# Side-chain replacements in a minibinder against ribonuclease P protein

The target was the protein component of ribonuclease P from Pseudomonadota, an enzyme that processes precursor tRNA. Its site combined loops and helices rich in arginine and lysine with a few nonpolar side chains. All structures were computed rather than measured, and changes in binding reflect how a structure prediction model rated each variant's interface.

Target sequence: MISSDSSHQQRLRPSQRMHSARDFSACMQNGRRLNGALFRICVRFSSDPETPETPLARIGFAISRKVDKRAVVRNRLKRIAREMFRQHSDLLAGDYVVMAKTEAASADGQALRADLQRLLQRLSR

Starting binder, 89 residues: EEEREEKLKIFDEEREQFVDELKEKHGIDEELVDIIWMDMDNVMDAVEDGDESEMEAELNYFVSDLYEKGIDLSEKAKEMYDKEYKELQ

This is the structural model for those sequences.
Amino acid sequence: MISSDSSHQQRLRPSQRMHSARDFSACMQNGRRLNGALFRICVRFSSDPETPETPLARIGFAISRKVDKRAVVRNRLKRIAREMFRQHSDLLAGDYVVMAKTEAASADGQALRADLQRLLQRLSR
Amino acid sequence: EEEREEKLKIFDEEREQFVDELKEKHGIDEELVDIIWMDMDNVMDAVEDGDESEMEAELNYFVSDLYEKGIDLSEKAKEMYDKEYKELQ
């Protein structure tokens, strides 16, 4: 961590969010899959052929109703993942789609953050 | 806090209801449902951050995707998110 409190001042901007249905589907279909204990991330790096030309990591979510039918549970997982992405400003540029395993629905916040931290470290410079 | 969590739970239920009404009244398919959830997730991210200008930018993507399919719900969507934004402050 370079600065003591920069994560609260560095917000995700619209350019850091996936907006294209085509890019979202391409990441899900053709992306590299990284599996953790609780989460799965599909990633398409900007350096890969035919990927979006973006200087930053862009985040999207595909947390299925199969993980939990309650929206409040799924959205809690999304909020935790978004928070972790904000803290990792050194991610390799590309599209990242965060998915969850069913075990994530009942996992505590510390376990969720630890799993994401491990995955994101593999995706950082 | 507990009060914020309860508000977010209510907001999540409102979005689920919004999608259910779209399916019922406008006959949208599951492919568009996935796109709509992506857009709504992006808007809610900005709402939770307390960033009104980002909320408006994300809301434009949401409304444009609906409009591309012939669904003009810009005022309803704006009213829903404006209300939620104010309540979360």

Each step was compared with the template, the best design up to that point.

## Step 1. Position 41

Tyrosine in place of Asp41 reduced predicted binding. The aspartate, in the binder's second helix, had formed a salt bridge with target Lys78. Tyrosine could not supply that charge, which may explain why the variant had no reliable pose.

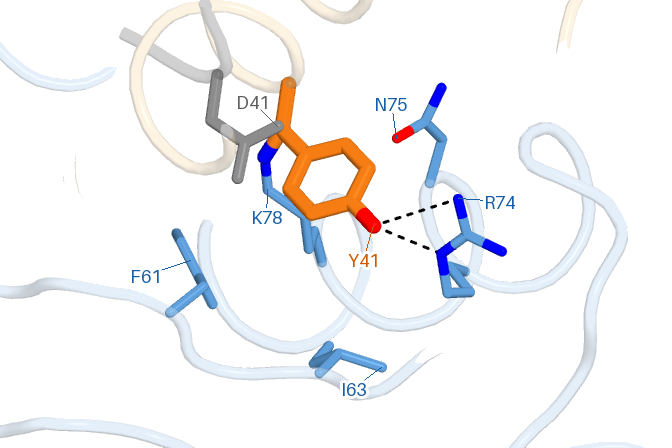
Tyrosine in place of Asp41 near target Arg74, Asn75 and Lys78, with the old side chain gray, the new one orange and target residues blue. Throughout, dashed lines are the polar contacts of just the one model drawn; the description keeps to bonds found in a majority of the models.

## Step 2. Positions 12 and 54

With glutamate in place of Asp12 and aspartate in place of Glu54, predicted binding was essentially unchanged. In the first helix, Glu12 still touched target Ala71 and Asn75 but lacked the former hydrogen bond to Asn75 and salt bridge with Arg79. In the third helix, Asp54 lost contact with target Pro14 but kept the bridge to Arg17. Both replacements preserved charge, and neither was retained.

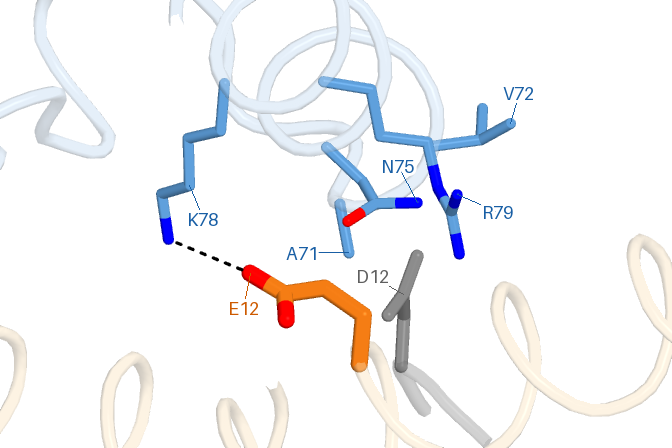
Glutamate in place of Asp12, with target Ala71, Asn75 and Arg79.

## Step 3. Positions 16 and 41

Aspartate in place of Glu16, combined with serine in place of Asp41, ranked lower. Glu16, in the first helix, had paired with target Arg65 and Arg74, and Asp41 with target Lys78. Shortening one acid or removing the other could have been responsible, and the pose was too uncertain to tell.

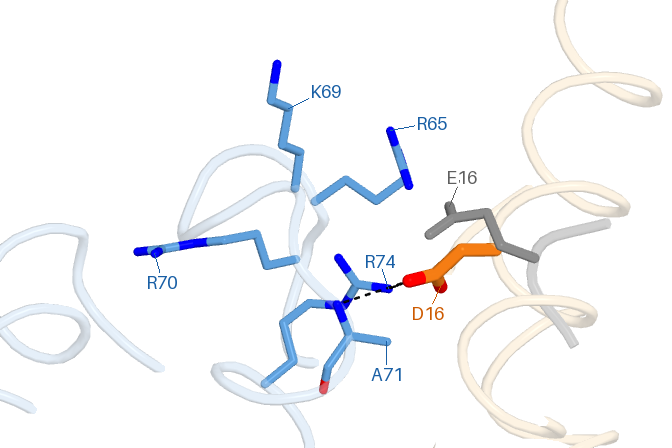
Aspartate in place of Glu16, with target Arg65, Ala71 and Arg74.

## Step 4. Position 41

Alanine in place of Asp41 underperformed in silico and gave no dependable pose. Since a small neutral side chain fell short as the bulky tyrosine had, the lost charge opposite target Lys78 was a likelier cause than size.

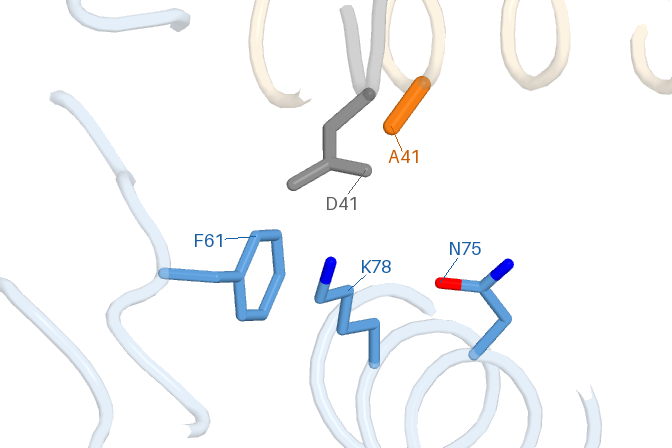
Alanine in place of Asp41, overlaid on the template's pose near target Lys78.

## Step 5. Position 61

Threonine in place of Tyr61 was predicted to destabilize the complex. The tyrosine ring, on the third helix, had rested against target His19. Threonine was probably too short to do the same, although the variant could not be placed with confidence.

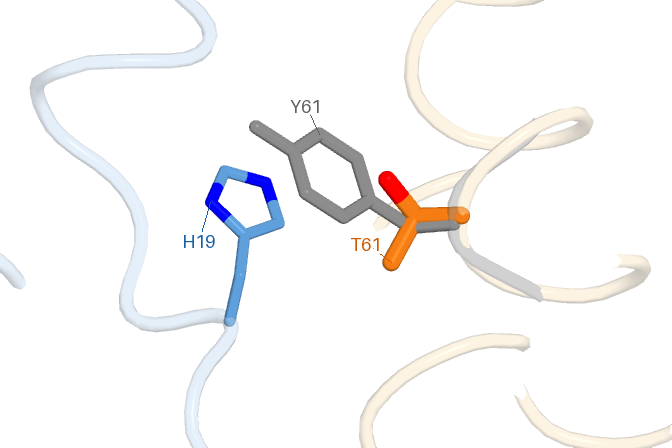
Threonine in place of Tyr61, overlaid on the template's pose beside target His19.

## Step 6. Positions 16 and 35

Predicted affinity rose with serine in place of Glu16 and alanine in place of Ile35. Ser16 gave up the salt bridges with target Arg65 and Arg74 but lay against Arg65. Ala35, in the second helix, kept contact with target Ala21 and added Phe24.

The binder shifted, so that its Asp12 left target Asn75 and paired with Arg74, while its Glu31 reached target Ser25 and Gln29. Smaller side chains may have allowed a closer fit, but their separate contributions were unknown. This variant became the template.

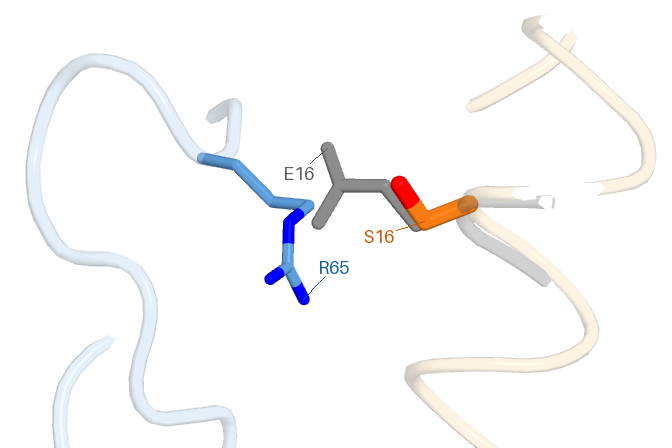
Serine in place of Glu16 beside target Arg65, with the old binder overlaid on the new pose.

## Step 7. Positions 34 and 41

A variant with phenylalanine in place of Asp34 and methionine in place of Asp41 ranked far lower, with no credible pose. These second-helix aspartates had met target Phe24 and Lys78, respectively. Losing the Lys78 salt bridge fitted the earlier results, but the new ring could also have contributed.

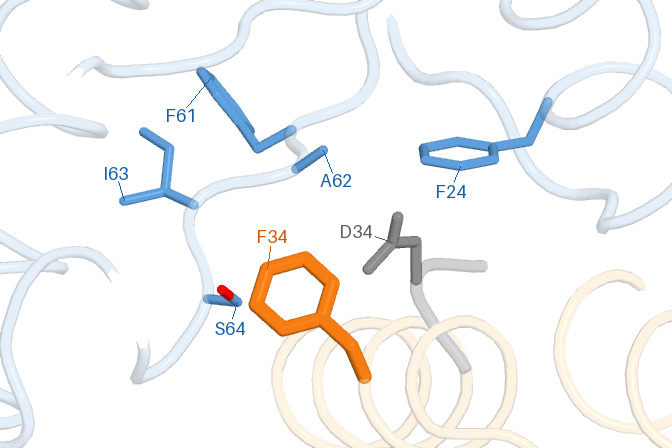
Phenylalanine in place of Asp34, overlaid on the template's pose near target Phe24, Ala62 and Ser64.

## Step 8. Positions 12 and 30

Predicted affinity fell sharply with glutamate in place of Asp12 and tyrosine in place of Glu30. Asp12 had been bridging target Arg65 and Arg74, whereas Glu30, in the second helix, had only grazed target Lys66. The variant's pose was uncertain. Glu12 had been tolerated in step 2, so either the shifted interface was stricter about length or the tyrosine was costly.

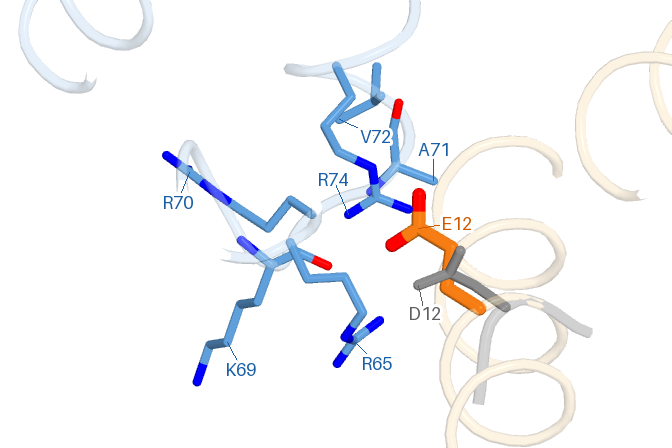
Glutamate in place of Asp12, overlaid on the template's pose near target Arg65, Ala71 and Arg74.

## Step 9. Position 54

Aspartate in place of Glu54 improved predicted binding. The shorter acid kept the salt bridge with target Arg17 and added one with Arg11, apparently sitting well between the two. Binder Asp41 also settled against target Lys78. The same replacement had brought no gain in step 2, where it accompanied Glu12 on the earlier template. This time it was carried forward.

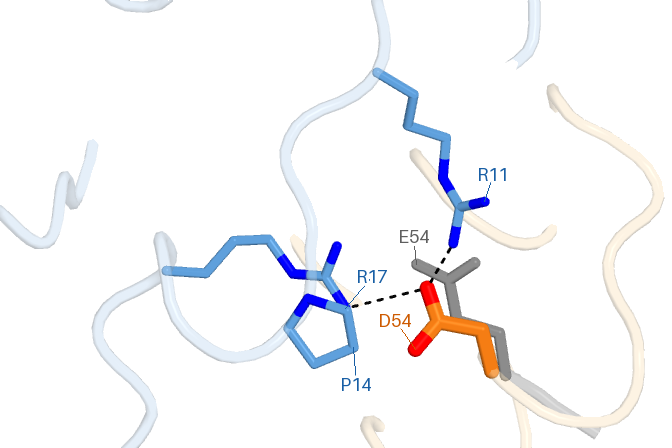
Aspartate in place of Glu54, with target Arg11, Pro14 and Arg17.

## Step 10. Positions 38 and 65

Glutamine in place of Met38, together with asparagine in place of Asp65, underperformed in silico. Met38, in the second helix, had nestled against target Met18, Phe24 and Gly60. Glutamine lost Met18 but hydrogen-bonded to the backbone of target Phe61.

In the third helix, Asp65 had touched target Ser20 and hydrogen-bonded to the Ala21 backbone, whereas asparagine only brushed His19. The binder also moved, losing contacts with target Arg65. Either replacement could have caused the decline.

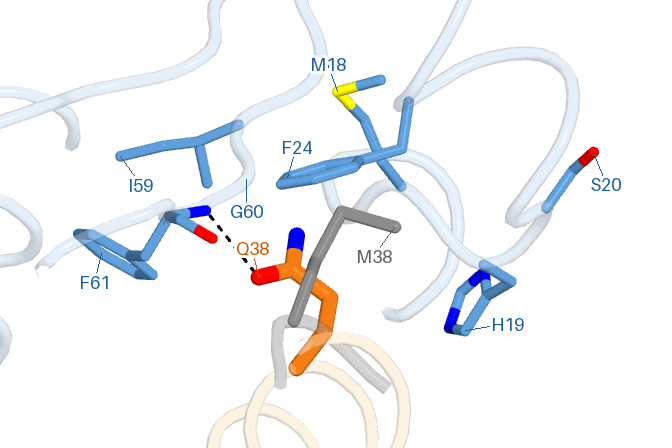
Glutamine in place of Met38, with target Met18, Phe24, Gly60 and Phe61.

## Step 11. Position 34

On its own, phenylalanine in place of Asp34 greatly reduced predicted binding. The aspartate had lain against target Phe24, but the ring found no lasting partner. The binder shifted, and its Glu13 and Glu30 lost salt bridges with target Arg65 and Lys66, respectively. Added bulk or lost charge may have displaced it.

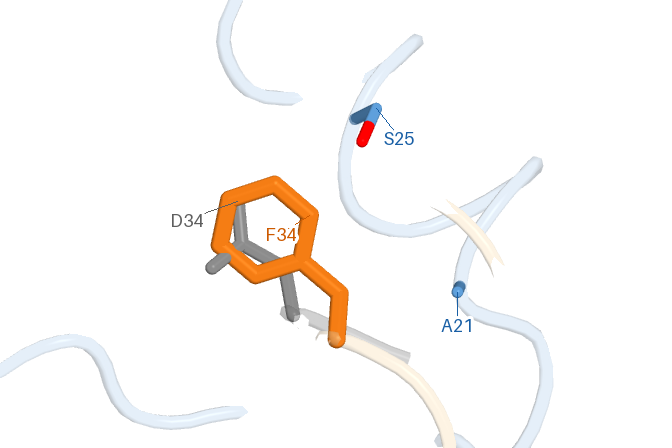
Phenylalanine in place of Asp34 near target Ala21 and Ser25, with the old binder overlaid on the new pose.

## Step 12. Position 12

Arginine in place of Asp12 was predicted to destabilize the complex severely, and no reliable pose emerged. A positive side chain had replaced the acidic partner of target Arg65 and Arg74, plausibly turning attraction into repulsion.

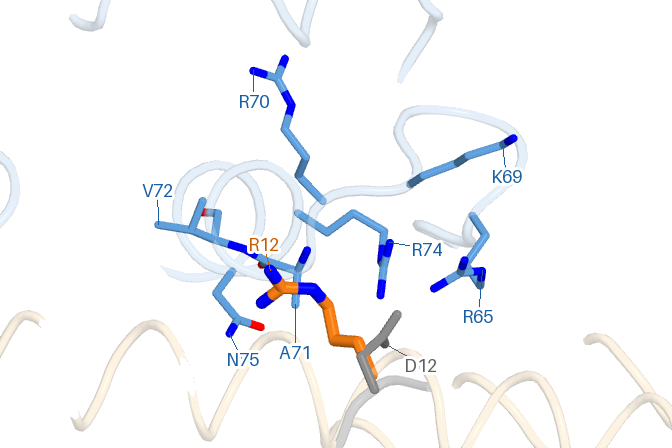
Arginine in place of Asp12, overlaid on the template's pose near target Arg65, Ala71 and Arg74.

## Step 13. Position 12

Asparagine in place of Asp12 ranked far lower, also without a dependable pose. Asparagine has nearly the shape of aspartate but no charge, suggesting that target Arg65 and Arg74 needed an acid here and that a neutral amide was insufficient.

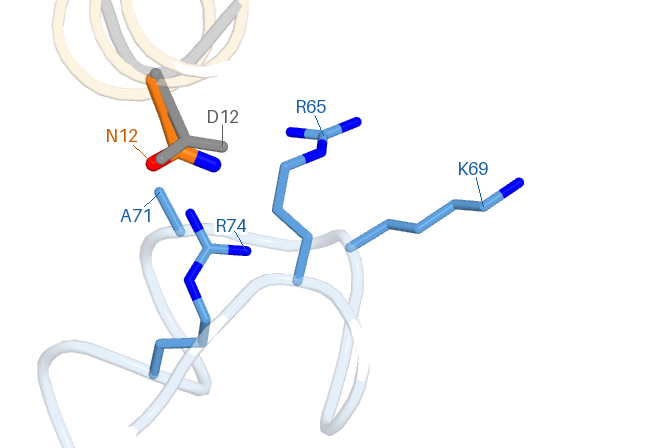
Asparagine in place of Asp12, overlaid on the template's pose near target Arg65 and Arg74.

## Step 14. Position 8

Phenylalanine in place of Leu8 left predicted affinity about level. The leucine, in the first helix, had no persistent target contact, and the ring only skimmed target Ala71. Binder Glu13 lost its bridge to target Arg65 at no evident cost. The position appeared peripheral, and leucine stayed.

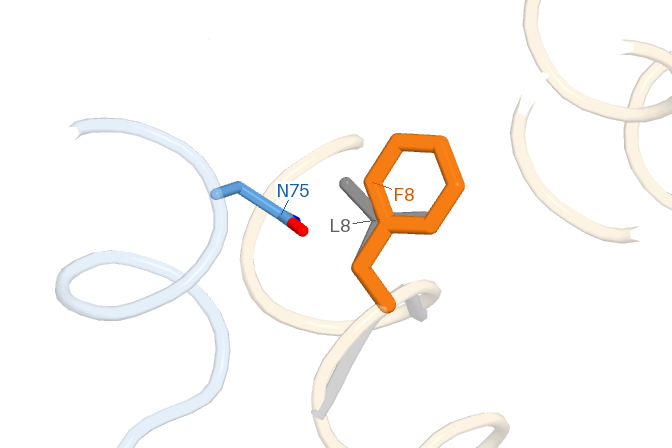
Phenylalanine in place of Leu8, with target Asn75.

## Step 15. Position 16

With phenylalanine in place of Ser16, predicted affinity fell steeply. The ring touched target Arg65, as serine had, but binder Asp12, Glu13 and Trp37 all lost their contacts with that arginine. The larger side chain probably crowded out these partners.

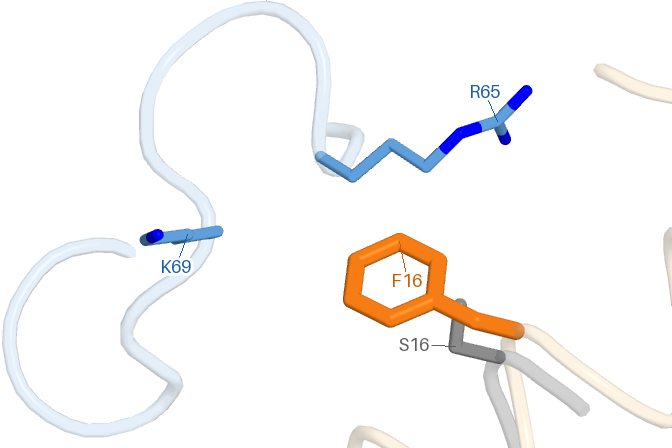
Phenylalanine in place of Ser16, with target Arg65 and Lys69.

## Step 16. Position 48

Alanine in place of Glu48 underperformed by a wide margin in silico, leaving the pose uncertain. This second-helix glutamate had made only marginal contact with target Arg79, too little to explain the result. Longer-range attraction to the basic surface may have mattered.

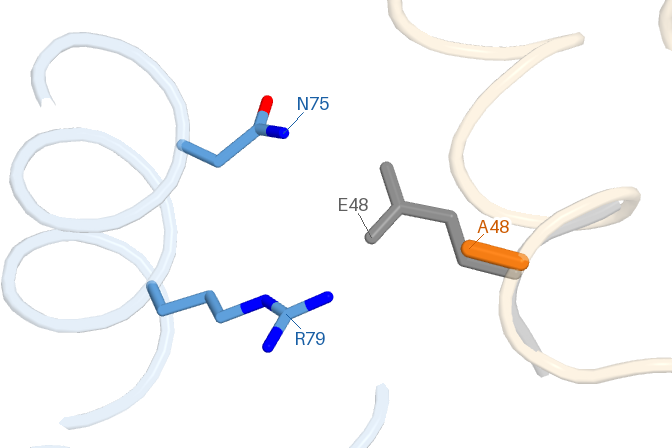
Alanine in place of Glu48, overlaid on the template's pose near target Asn75 and Arg79.

## Step 17. Position 31

Isoleucine in place of Glu31 greatly improved predicted binding. The glutamate, in the second helix, had hydrogen-bonded to target Ser25 and Gln29. Isoleucine gave up those bonds but fitted against both residues and also against Phe24 and Met28. Covering this uncharged, partly nonpolar helix face was probably worth more than the polar bonds. The variant became the template.

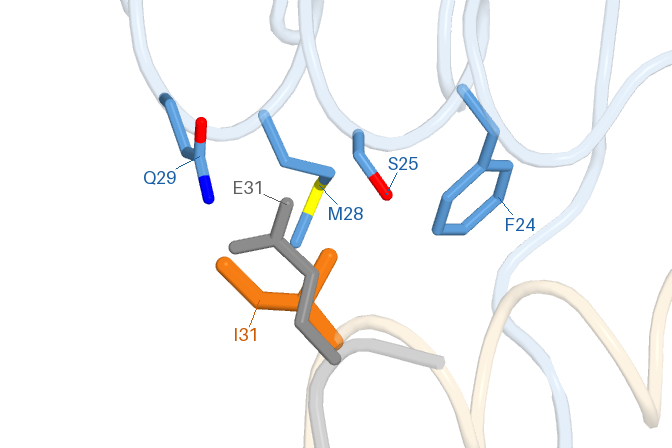
Isoleucine in place of Glu31, with target Phe24, Ser25, Met28 and Gln29.

## Step 18. Position 38

Arginine in place of Met38 ranked far lower. It still touched target Phe24 but lost Met18 and Gly60. The binder shifted, detaching its Asp12 and Ser16 from target Arg65. As with glutamine in step 10, a polar side chain seemed poorly suited to this nonpolar patch, and the positive charge probably added to the penalty.

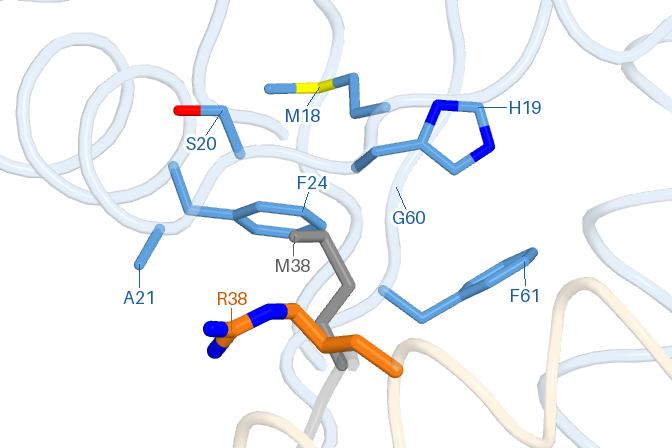
Arginine in place of Met38, with target Met18, Phe24 and Gly60.

## The final design and the target's preferences

The best design came from step 17 and carried serine in place of Glu16, isoleucine in place of Glu31, alanine in place of Ile35 and aspartate in place of Glu54. It ranked far higher than the starting binder, and its interface was predicted with confidence.

Final sequence: EEEREEKLKIFDEERSQFVDELKEKHGIDEILVDAIWMDMDNVMDAVEDGDESDMEAELNYFVSDLYEKGIDLSEKAKEMYDKEYKELQ

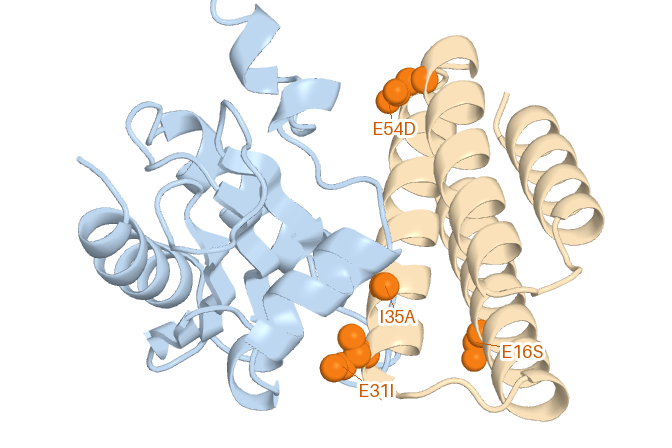
The final complex, with the target pale blue, the binder pale orange and the side chains that differ from the start as orange spheres.

The predictions favored a nonpolar center surrounded by acids. At the center, binder Ile31, Ala35 and Met38 gathered around target Phe24, with Ile31 also covering Met28 and Met38 reaching Met18. Nearby, binder Tyr61 supplied a ring for target His19.

The best-supported acids were binder Asp12 opposite target Arg65 and Arg74, Asp41 opposite Lys78, and Asp54 between Arg11 and Arg17. The predictions also favored keeping binder Asp34, which paired with target Lys66 in the final model, and Glu48, whose role remained unexplained. A small residue at binder position 16 appeared to leave room for the other partners of target Arg65.

The predictions disfavored removing the negative charge at binder positions 12, 41 or 48, placing a bulky ring at 16 or 34, shortening Tyr61 to threonine, and introducing positive charge at 12 or 38. Acids were not preferred everywhere, however: opposite the uncharged helix face around target Phe24 and Met28, the predictions favored a hydrophobic side chain.